The target is a bacterial transposase, or possibly one domain of it. Its site is mostly helical, with hydrophobic side chains alongside charged and polar ones, and a loop that supplies a leucine and a phenylalanine.

Target sequence: MPDVKPPSTGTEGVVDLHGARRARRLDLYRSRLNERLQATRANLVTLYEGGTLFTPDGTKRGRSLLKALQLLQRAGTRMEELSGTGLLPAPRASERIDALYDEVDGLFTRCDRLTGRGTASVARLPRN

Starting design, a 76-residue minibinder: MSRKDKIIEKLLKKFPNASDSGLEVIIVAVVSISKGDSPEEIAKKIKKAASNRDKESVEIAEEIFDLVAEEFKKSQ

The two are predicted to dock like this:
Amino acid sequence: MPDVKPPSTGTEGVVDLHGARRARRLDLYRSRLNERLQATRANLVTLYEGGTLFTPDGTKRGRSLLKALQLLQRAGTRMEELSGTGLLPAPRASERIDALYDEVDGLFTRCDRLTGRGTASVARLPRN
Amino acid sequence: MSRKDKIIEKLLKKFPNASDSGLEVIIVAVVSISKGDSPEEIAKKIKKAASNRDKESVEIAEEIFDLVAEEFKKSQ
């Protein structure tokens, strides 16, 4: 007679901590996604309007920015999957949720490498 | 959630393996869409970007033109 209690994860008055933390985490990642989307599109427009797109460096940067957009759109798809679990299922879902966030983090990291996010100013001033 | 973002998303999904030459046409399209150019202006820029390029770039330009025309018709 094993009591397979499907613990709805802290129903003892702490169950809301899991839901609240998940909701806050998702909002943070949505903000990170939106920032990257806006910056990447703006960088593409600037590259084209600056008249340097059709130079060897400009074309390489344009390819990187386009790839970054593709990665960000993929991250958005994964985040919609996270949003679809809004009823916060039992603990068994935490492995899937963690895997989805790991995938989004990896996509952001690849995007940042492609766009040079955070390196443009670091290349001159390592302080601060 | 803009309509331009949706068009760009569909465009990028359509050409996952474009060559560097095709990507330049794609970049021109993405920039033109992002700036809010009319469908006619987008088509003109894409046609110019694909001019005298390889067969893949010309085909990409034609597919982008069809996609943009369809999406603008749907949105209006």
């Amino acid at each position: 007679m094993p009591d397979v209690k499907p613990p709805s994860t802290g129903t003892e008055g702490v169950v809301d901590l899991h839901g609240a933390r998940r909701a806050r985490r998702l909002d943070l990642y949505r903000s990170r996604l939106n920032e990257r989307l806006q910056a990447t599109r703006a960088n593409l427009v600037t590259l084209y309007e600056g008249g340097t797109l059709f130079t060897p460096d400009g074309t390489k940067r344009g390819r990187s920015l386009l790839k970054a957009l593709q990665l960000l759109q993929r991250a958005g798809t994964r985040m919609e999957e996270l949003s679809g679990t809004g009823l916060l299922p039992a603990p068994r879902a935490s492995e899937r949720i963690d895997a989805l966030y790991d995938e989004v983090d990896g996509l952001f990291t690849r995007c940042d490498r492609l766009t040079g996010r955070g390196t443009a100013s670091v290349a001159r001033l390592p302080r601060n | 959630m803009s309509r331009k973002d949706k068009i760009i998303e569909k465009l990028l999904k359509k050409f996952p393996n474009a060559s560097d030459s095709g990507l330049e046409v794609i970049i021109v399209a993405v920039v033109s869409i992002s700036k809010g150019d009319s469908p006619e202006e987008i088509a003109k820029k894409i046609k110019k970007a694909a001019s005298n390029r390889d067969k893949e770039s010309v085909e990409i330009a034609e597919e982008i033109f069809d996609l943009v025309a369809e999406e603008f018709k749907k949105s209006q």

All structures and outcomes here are computed predictions, plausible but not confirmed by measurement. Each step makes substitutions in the incumbent, the best binder so far, and is compared with it.

Q: Binder Asp5, in the first helix, forms a salt bridge with target Arg41, and binder Ile26, in the second, rests against target Leu66. What do Asp5Glu and Ile26Val do?

A: Predicted affinity is about the same, so the incumbent stays. Glutamate keeps the bridge, while valine only grazes target Leu66. New contacts elsewhere, with target Tyr48 and Phe54, may offset that loss.

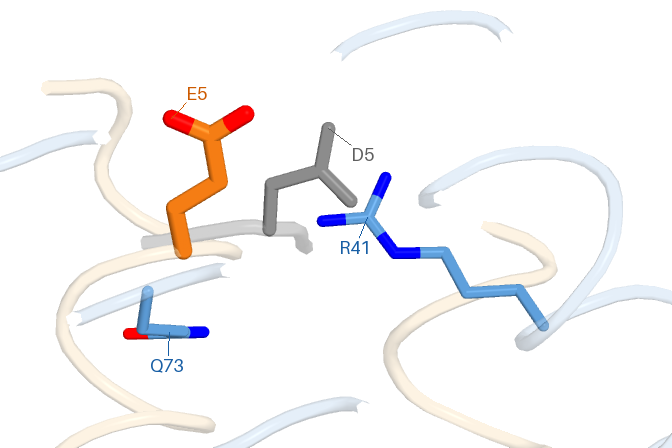
Asp5Glu beside target Arg41 and Gln73, with the old side chain gray, the new one orange and target residues blue. These views use one predicted model apiece and draw its polar contacts as dashes; the text follows the consensus of the predictions, so the two can differ.

Q: Binder Leu12, in the first helix, contacts target Leu69, and binder Val31, in the second, meets target Leu44, Val45 and Tyr48. How do Leu12Phe and Val31Ile fare?

A: The pair is predicted to bind far more weakly and is dropped. The binder cannot be placed reliably on the target. Extra bulk at either position may be responsible.

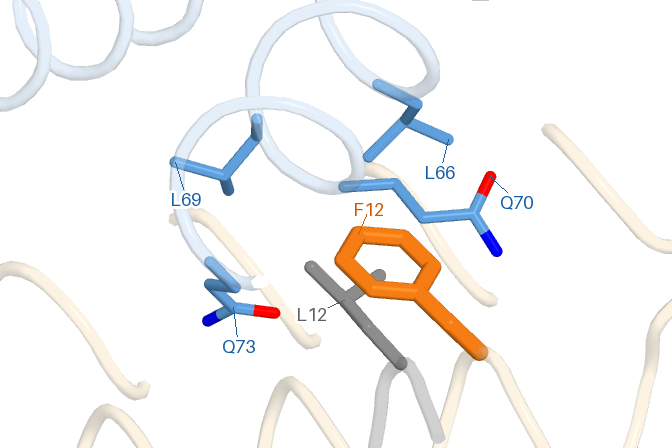
Leu12Phe with target Leu66, Leu69, Gln70 and Gln73.

Q: What about Leu12Gly alone, at that same contact with target Leu69?

A: Predicted affinity is lower, and leucine stays. No dependable bound arrangement emerges. Glycine offers no hydrophobic side chain and may also loosen the helix.

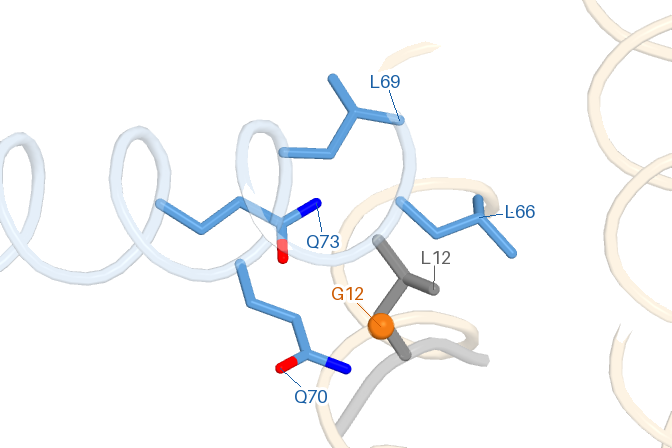
Leu12Gly with target Leu66, Leu69, Gln70 and Gln73.

Q: Binder Val30, in the second helix, lightly touches target Leu44, Leu66 and Leu69. What follows from Val30Pro?

A: It is predicted to diminish binding greatly and is discarded. The binder's placement becomes uncertain. Proline lacks the backbone hydrogen that a helix uses for bonding, so it probably distorts this one.

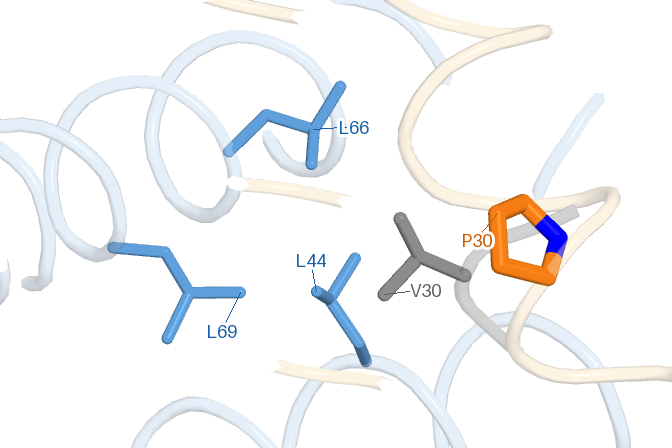
Val30Pro overlaid on the incumbent's pose, with target Leu44, Leu66 and Leu69.

Q: Binder Ile8, in the first helix, lies against target Arg41, and binder Lys45, in the third, brushes target Tyr48. What happens with Ile8Tyr and Lys45Gln?

A: This variant is predicted to bind more weakly, leaving the incumbent in place. With no trustworthy model of the complex, contacts cannot say which substitution matters.

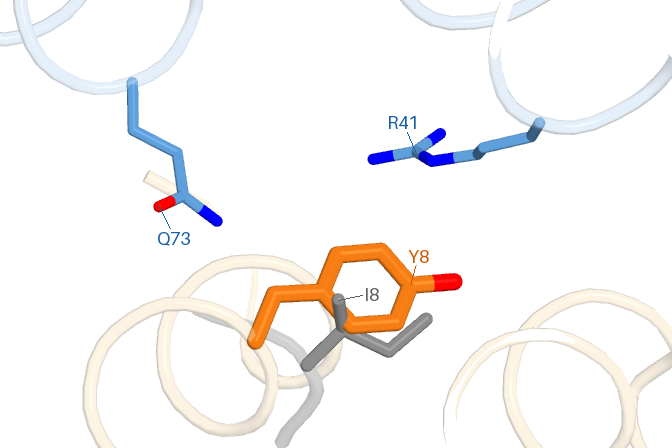
Ile8Tyr with target Arg41 and Gln73.

Q: Binder Glu24, in the second helix, touches and hydrogen-bonds to target Thr59. What does Glu24Ala do?

A: Predicted affinity is higher, and this becomes the incumbent. Alanine settles against target Phe54. Binder Asp20, Ile27 and Val28 gain contacts with target Thr59, Leu44 and Tyr48 respectively, though binder Lys35 leaves target Val45. A small nonpolar group probably suits the target's hydrophobic loop better than a carboxylate, which is costly to take out of water.

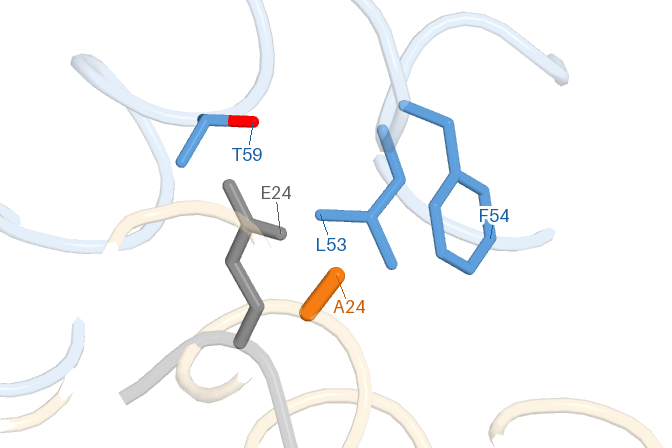
Glu24Ala with target Leu53, Phe54 and Thr59.

Q: Binder Glu9, in the first helix, contacts target Gln73, and binder Leu23, in the second, meets target Arg63 and Leu66. What comes of Glu9Ser and Leu23Val?

A: Together they are predicted to boost binding, and both carry forward. Serine only skims target Gln73 and valine keeps just target Arg63, but binder Ser19 gains a backbone hydrogen bond to that arginine. Shorter side chains may let the backbone seat better, though neither can be credited alone.

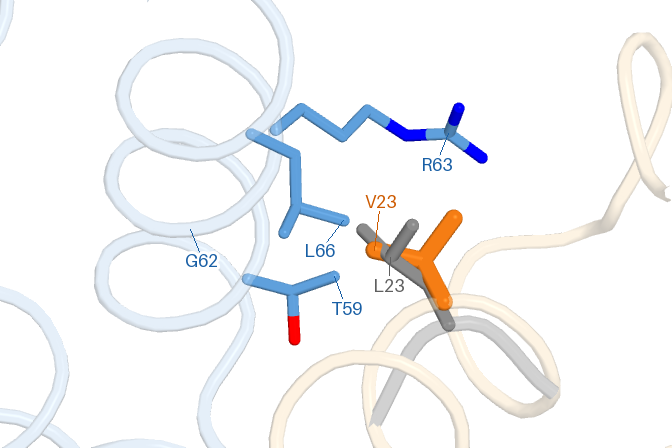
Leu23Val with target Thr59, Gly62, Arg63 and Leu66.

Q: Binder Val28, in the second helix, sits against target Tyr48 and Phe54. How does Val28Tyr compare?

A: Predicted affinity hardly moves, and valine stays. Tyrosine keeps those partners and adds target Leu53, so there appears to be room for a ring but little reward.

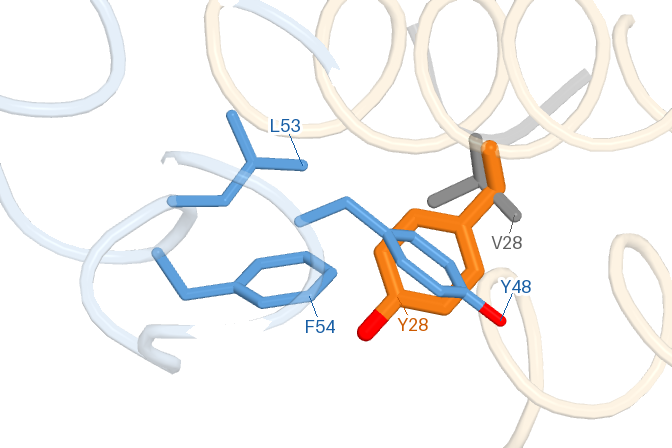
Val28Tyr with target Tyr48, Leu53 and Phe54.

Q: Binder Ile8 now grazes target Leu69 and Gln73, while Arg53, in a binder loop, leans on target Phe54. What do Ile8His and Arg53Tyr bring?

A: Predicted affinity is far lower, and neither is kept. Histidine brushes target Arg41 and Gln73, and tyrosine still meets target Phe54. These modest contact changes do not explain so large a drop.

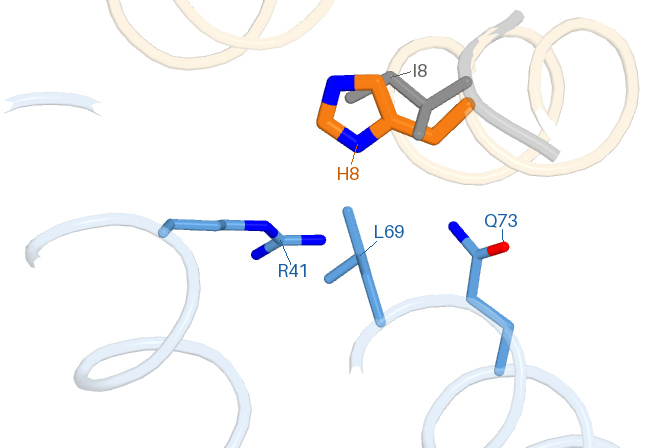
Ile8His with target Arg41, Leu69 and Gln73.

Q: Binder Asp5 still bridges to target Arg41, and binder Val23 touches target Arg63. What is the effect of Asp5Leu with Val23Leu?

A: The pair is predicted to diminish binding, so the incumbent stands. Binder Leu5 loses the bridge and scarcely reaches target Gln73. Binder Leu23 still touches target Arg63, but binder Ser19 loses its hydrogen bond there. Either lost interaction could contribute.

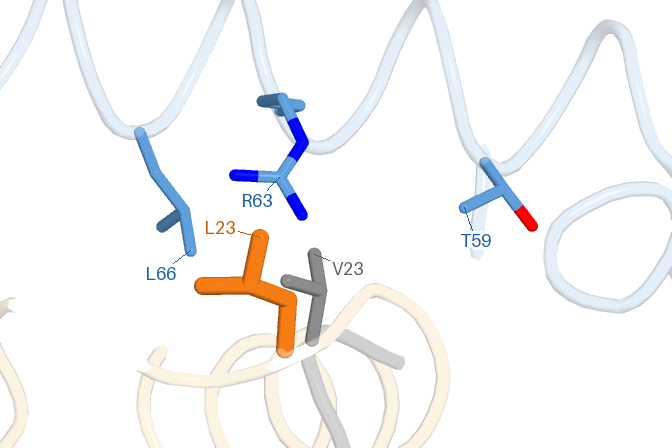
Val23Leu with target Thr59, Arg63 and Leu66.

Q: Binder Leu12 now nestles among target Leu66, Leu69 and Gln70, and Ala18, in a binder loop, makes a backbone hydrogen bond to target Arg63. How do Leu12Lys and Ala18Met fare?

A: The variant is predicted to bind much more weakly and is set aside. Its position on the target is unresolved. Placing a charge against the target's leucines is a plausible cause, though methionine may share the blame.

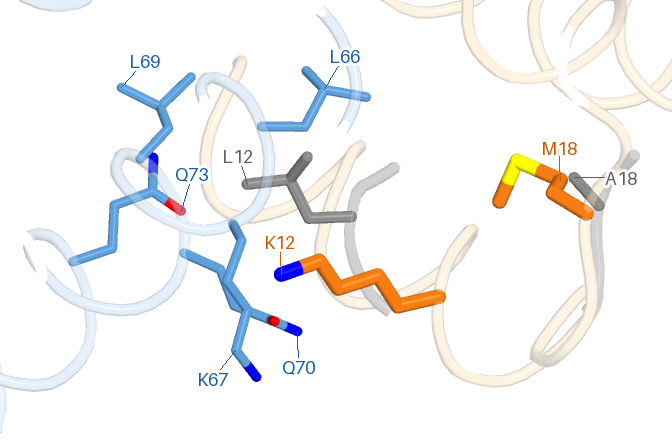
Leu12Lys and Ala18Met overlaid on the incumbent's pose, with target Leu66, Leu69 and Gln70.

Q: Binder Ile8 lightly touches target Leu69 and Gln73, as binder Val30 does target Leu44, Leu66 and Leu69. What happens with Ile8Gly and Val30Met?

A: Predicted affinity is lower, and the incumbent remains. Methionine presses on target Leu66 and Leu69, while glycine makes no lasting contact. Binder Leu12 loses target Leu69, and binder Ser19 its bond to target Arg63. Methionine may displace neighbours, or glycine may unsettle the first helix.

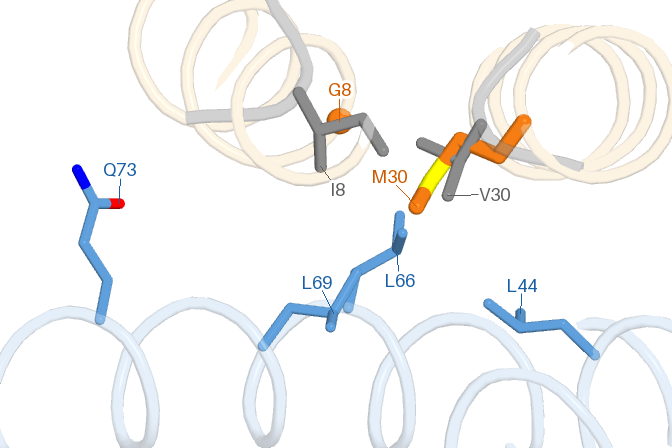
Val30Met and Ile8Gly with target Leu44, Leu66, Leu69 and Gln73.

Q: Binder Ser9 skims target Gln73, and binder Leu12 contacts target Leu66, Leu69 and Gln70. What do Ser9Tyr and Leu12Tyr do?

A: They are predicted to diminish binding sharply and are dropped. Binder Tyr9 meets target Gln70 and Gln73, and contacts appear elsewhere, but binder Tyr12 keeps only target Leu66 and Gln70. A large polar ring may fit this spot less well than leucine, whatever is gained nearby.

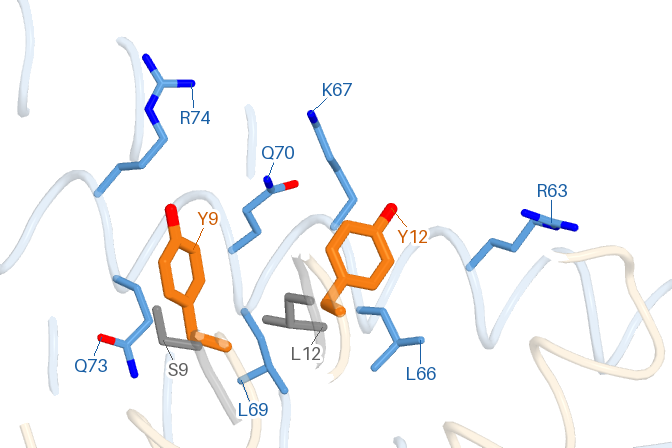
Leu12Tyr and Ser9Tyr with target Leu66, Leu69, Gln70 and Gln73.

Q: Binder Pro16, ending the first helix, and Ser34, in the second, have no consistent target contact. What follows from Pro16Val and Ser34Ile?

A: The result is predicted to bind more tightly and becomes the incumbent. Isoleucine lies against target Arg41, and valine grazes target Arg63. Backbone hydrogen bonds now join binder Leu12 to target Gln70 and binder Phe15 to target Arg63. Binder Phe15 also gains target Leu66 as binder Ile26 eases off it, and binder Asp5 loses its salt bridge. The new packing and bonds probably outweigh the losses, but each substitution's share is unknown.

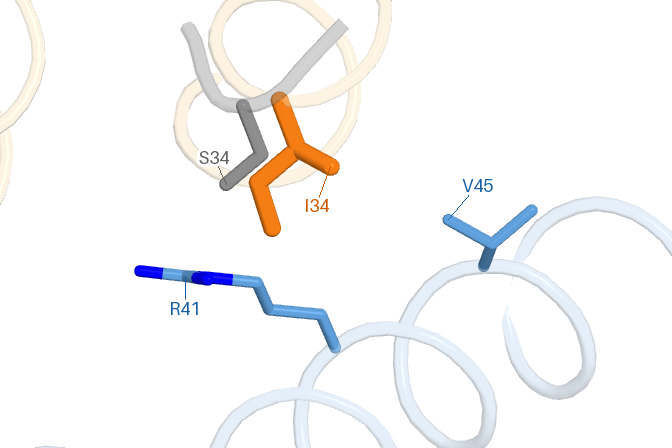
Ser34Ile with target Arg41 and Val45.

Q: In the binder's second helix, Asp20 touches target Thr59 and forms a salt bridge with target Arg63, while binder Ile26 brushes target Leu66. How do Asp20Phe and Ile26Arg compare?

A: Predicted affinity is much lower, so both are discarded. The contacts with target Thr59 and Leu66 persist and others appear, but target Arg63 loses both the bridge and its bond to binder Phe15. Removing a negative charge and adding a positive one probably suits this arginine poorly.

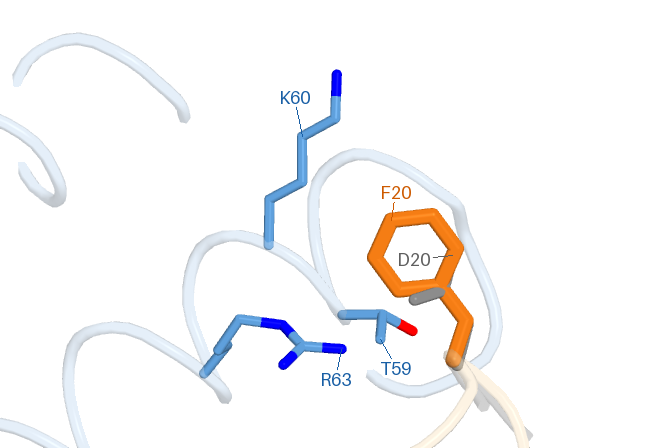
Asp20Phe with target Thr59, Lys60 and Arg63.

Q: The binder's loop residue Arg53 leans on target Phe54. What does Arg53Gln do?

A: Predicted affinity is essentially unchanged, and the incumbent stays. Glutamine has no stable contact with the target, suggesting that the arginine's contact contributes little.

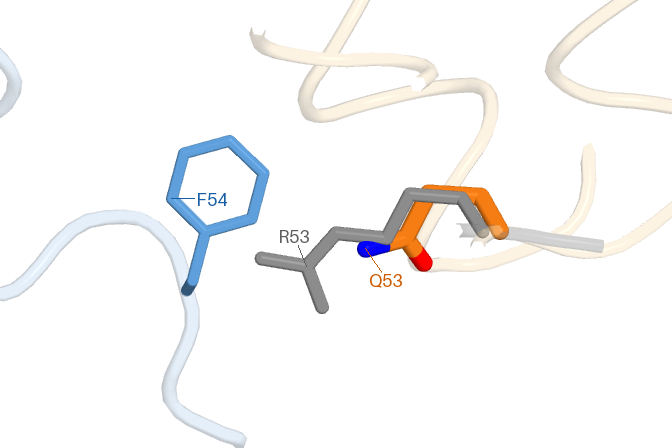
Arg53Gln with target Phe54.

Q: Binder Ala18 has a backbone hydrogen bond to target Arg63, and binder Val30 grazes target Leu44, Leu66 and Leu69. What comes of Ala18Gly and Val30Phe?

A: This pair is predicted to bind far more weakly and is not kept. Glycine preserves the bond and phenylalanine presses on target Leu44 and Leu69, but binder Leu12 loses its backbone bond to target Gln70. The ring may wedge the surfaces apart, or glycine may make the loop too flexible.

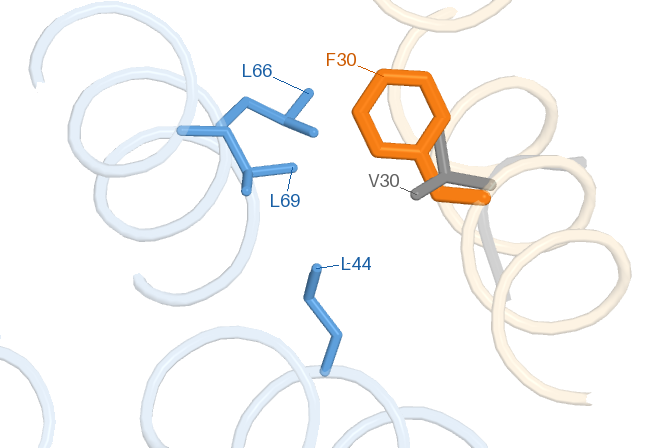
Val30Phe with target Leu44, Leu66 and Leu69.

The best design overall carries Glu9Ser, Pro16Val, Leu23Val, Glu24Ala and Ser34Ile. Its predicted affinity is far higher than the starting design's, and its interface is modelled with confidence.

Final sequence: MSRKDKIISKLLKKFVNASDSGVAVIIVAVVSIIKGDSPEEIAKKIKKAASNRDKESVEIAEEIFDLVAEEFKKSQ

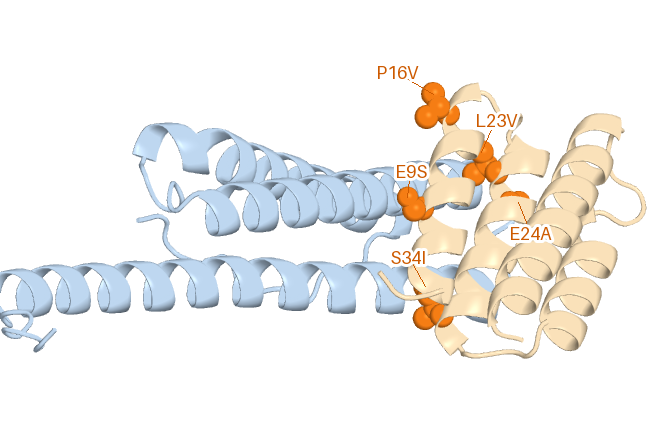
The final complex, with the target pale blue, the binder pale orange and side chains that differ from the start as orange spheres.

The predictions favor a binder whose second helix presents a compact hydrophobic face. Binder Ala24 meets target Leu53 and Phe54, binder Ile27 reaches target Leu44, Leu53, Gly62 and Leu66, and binder Val31 covers target Leu44, Val45 and Tyr48. Binder position 28 accepts valine or tyrosine against the target's aromatic rings. At the helix's far end, binder Ile34 lies on target Arg41, and binder Lys35 pairs with target Glu49. From the first helix, binder Leu12 and Phe15 cover the patch around target Leu66.

The favored design also surrounds target Arg63, using the negative charge of binder Asp20, the small nonpolar side chain of binder Val23 and backbone hydrogen bonds from binder Phe15 and Ala18.

The predictions disfavor glycine at binder position 12 and proline at 30. On evidence from paired substitutions only, they also argue against rings or a positive charge at 12, larger side chains at 30, replacing isoleucine at 8 and giving up the acid at 20.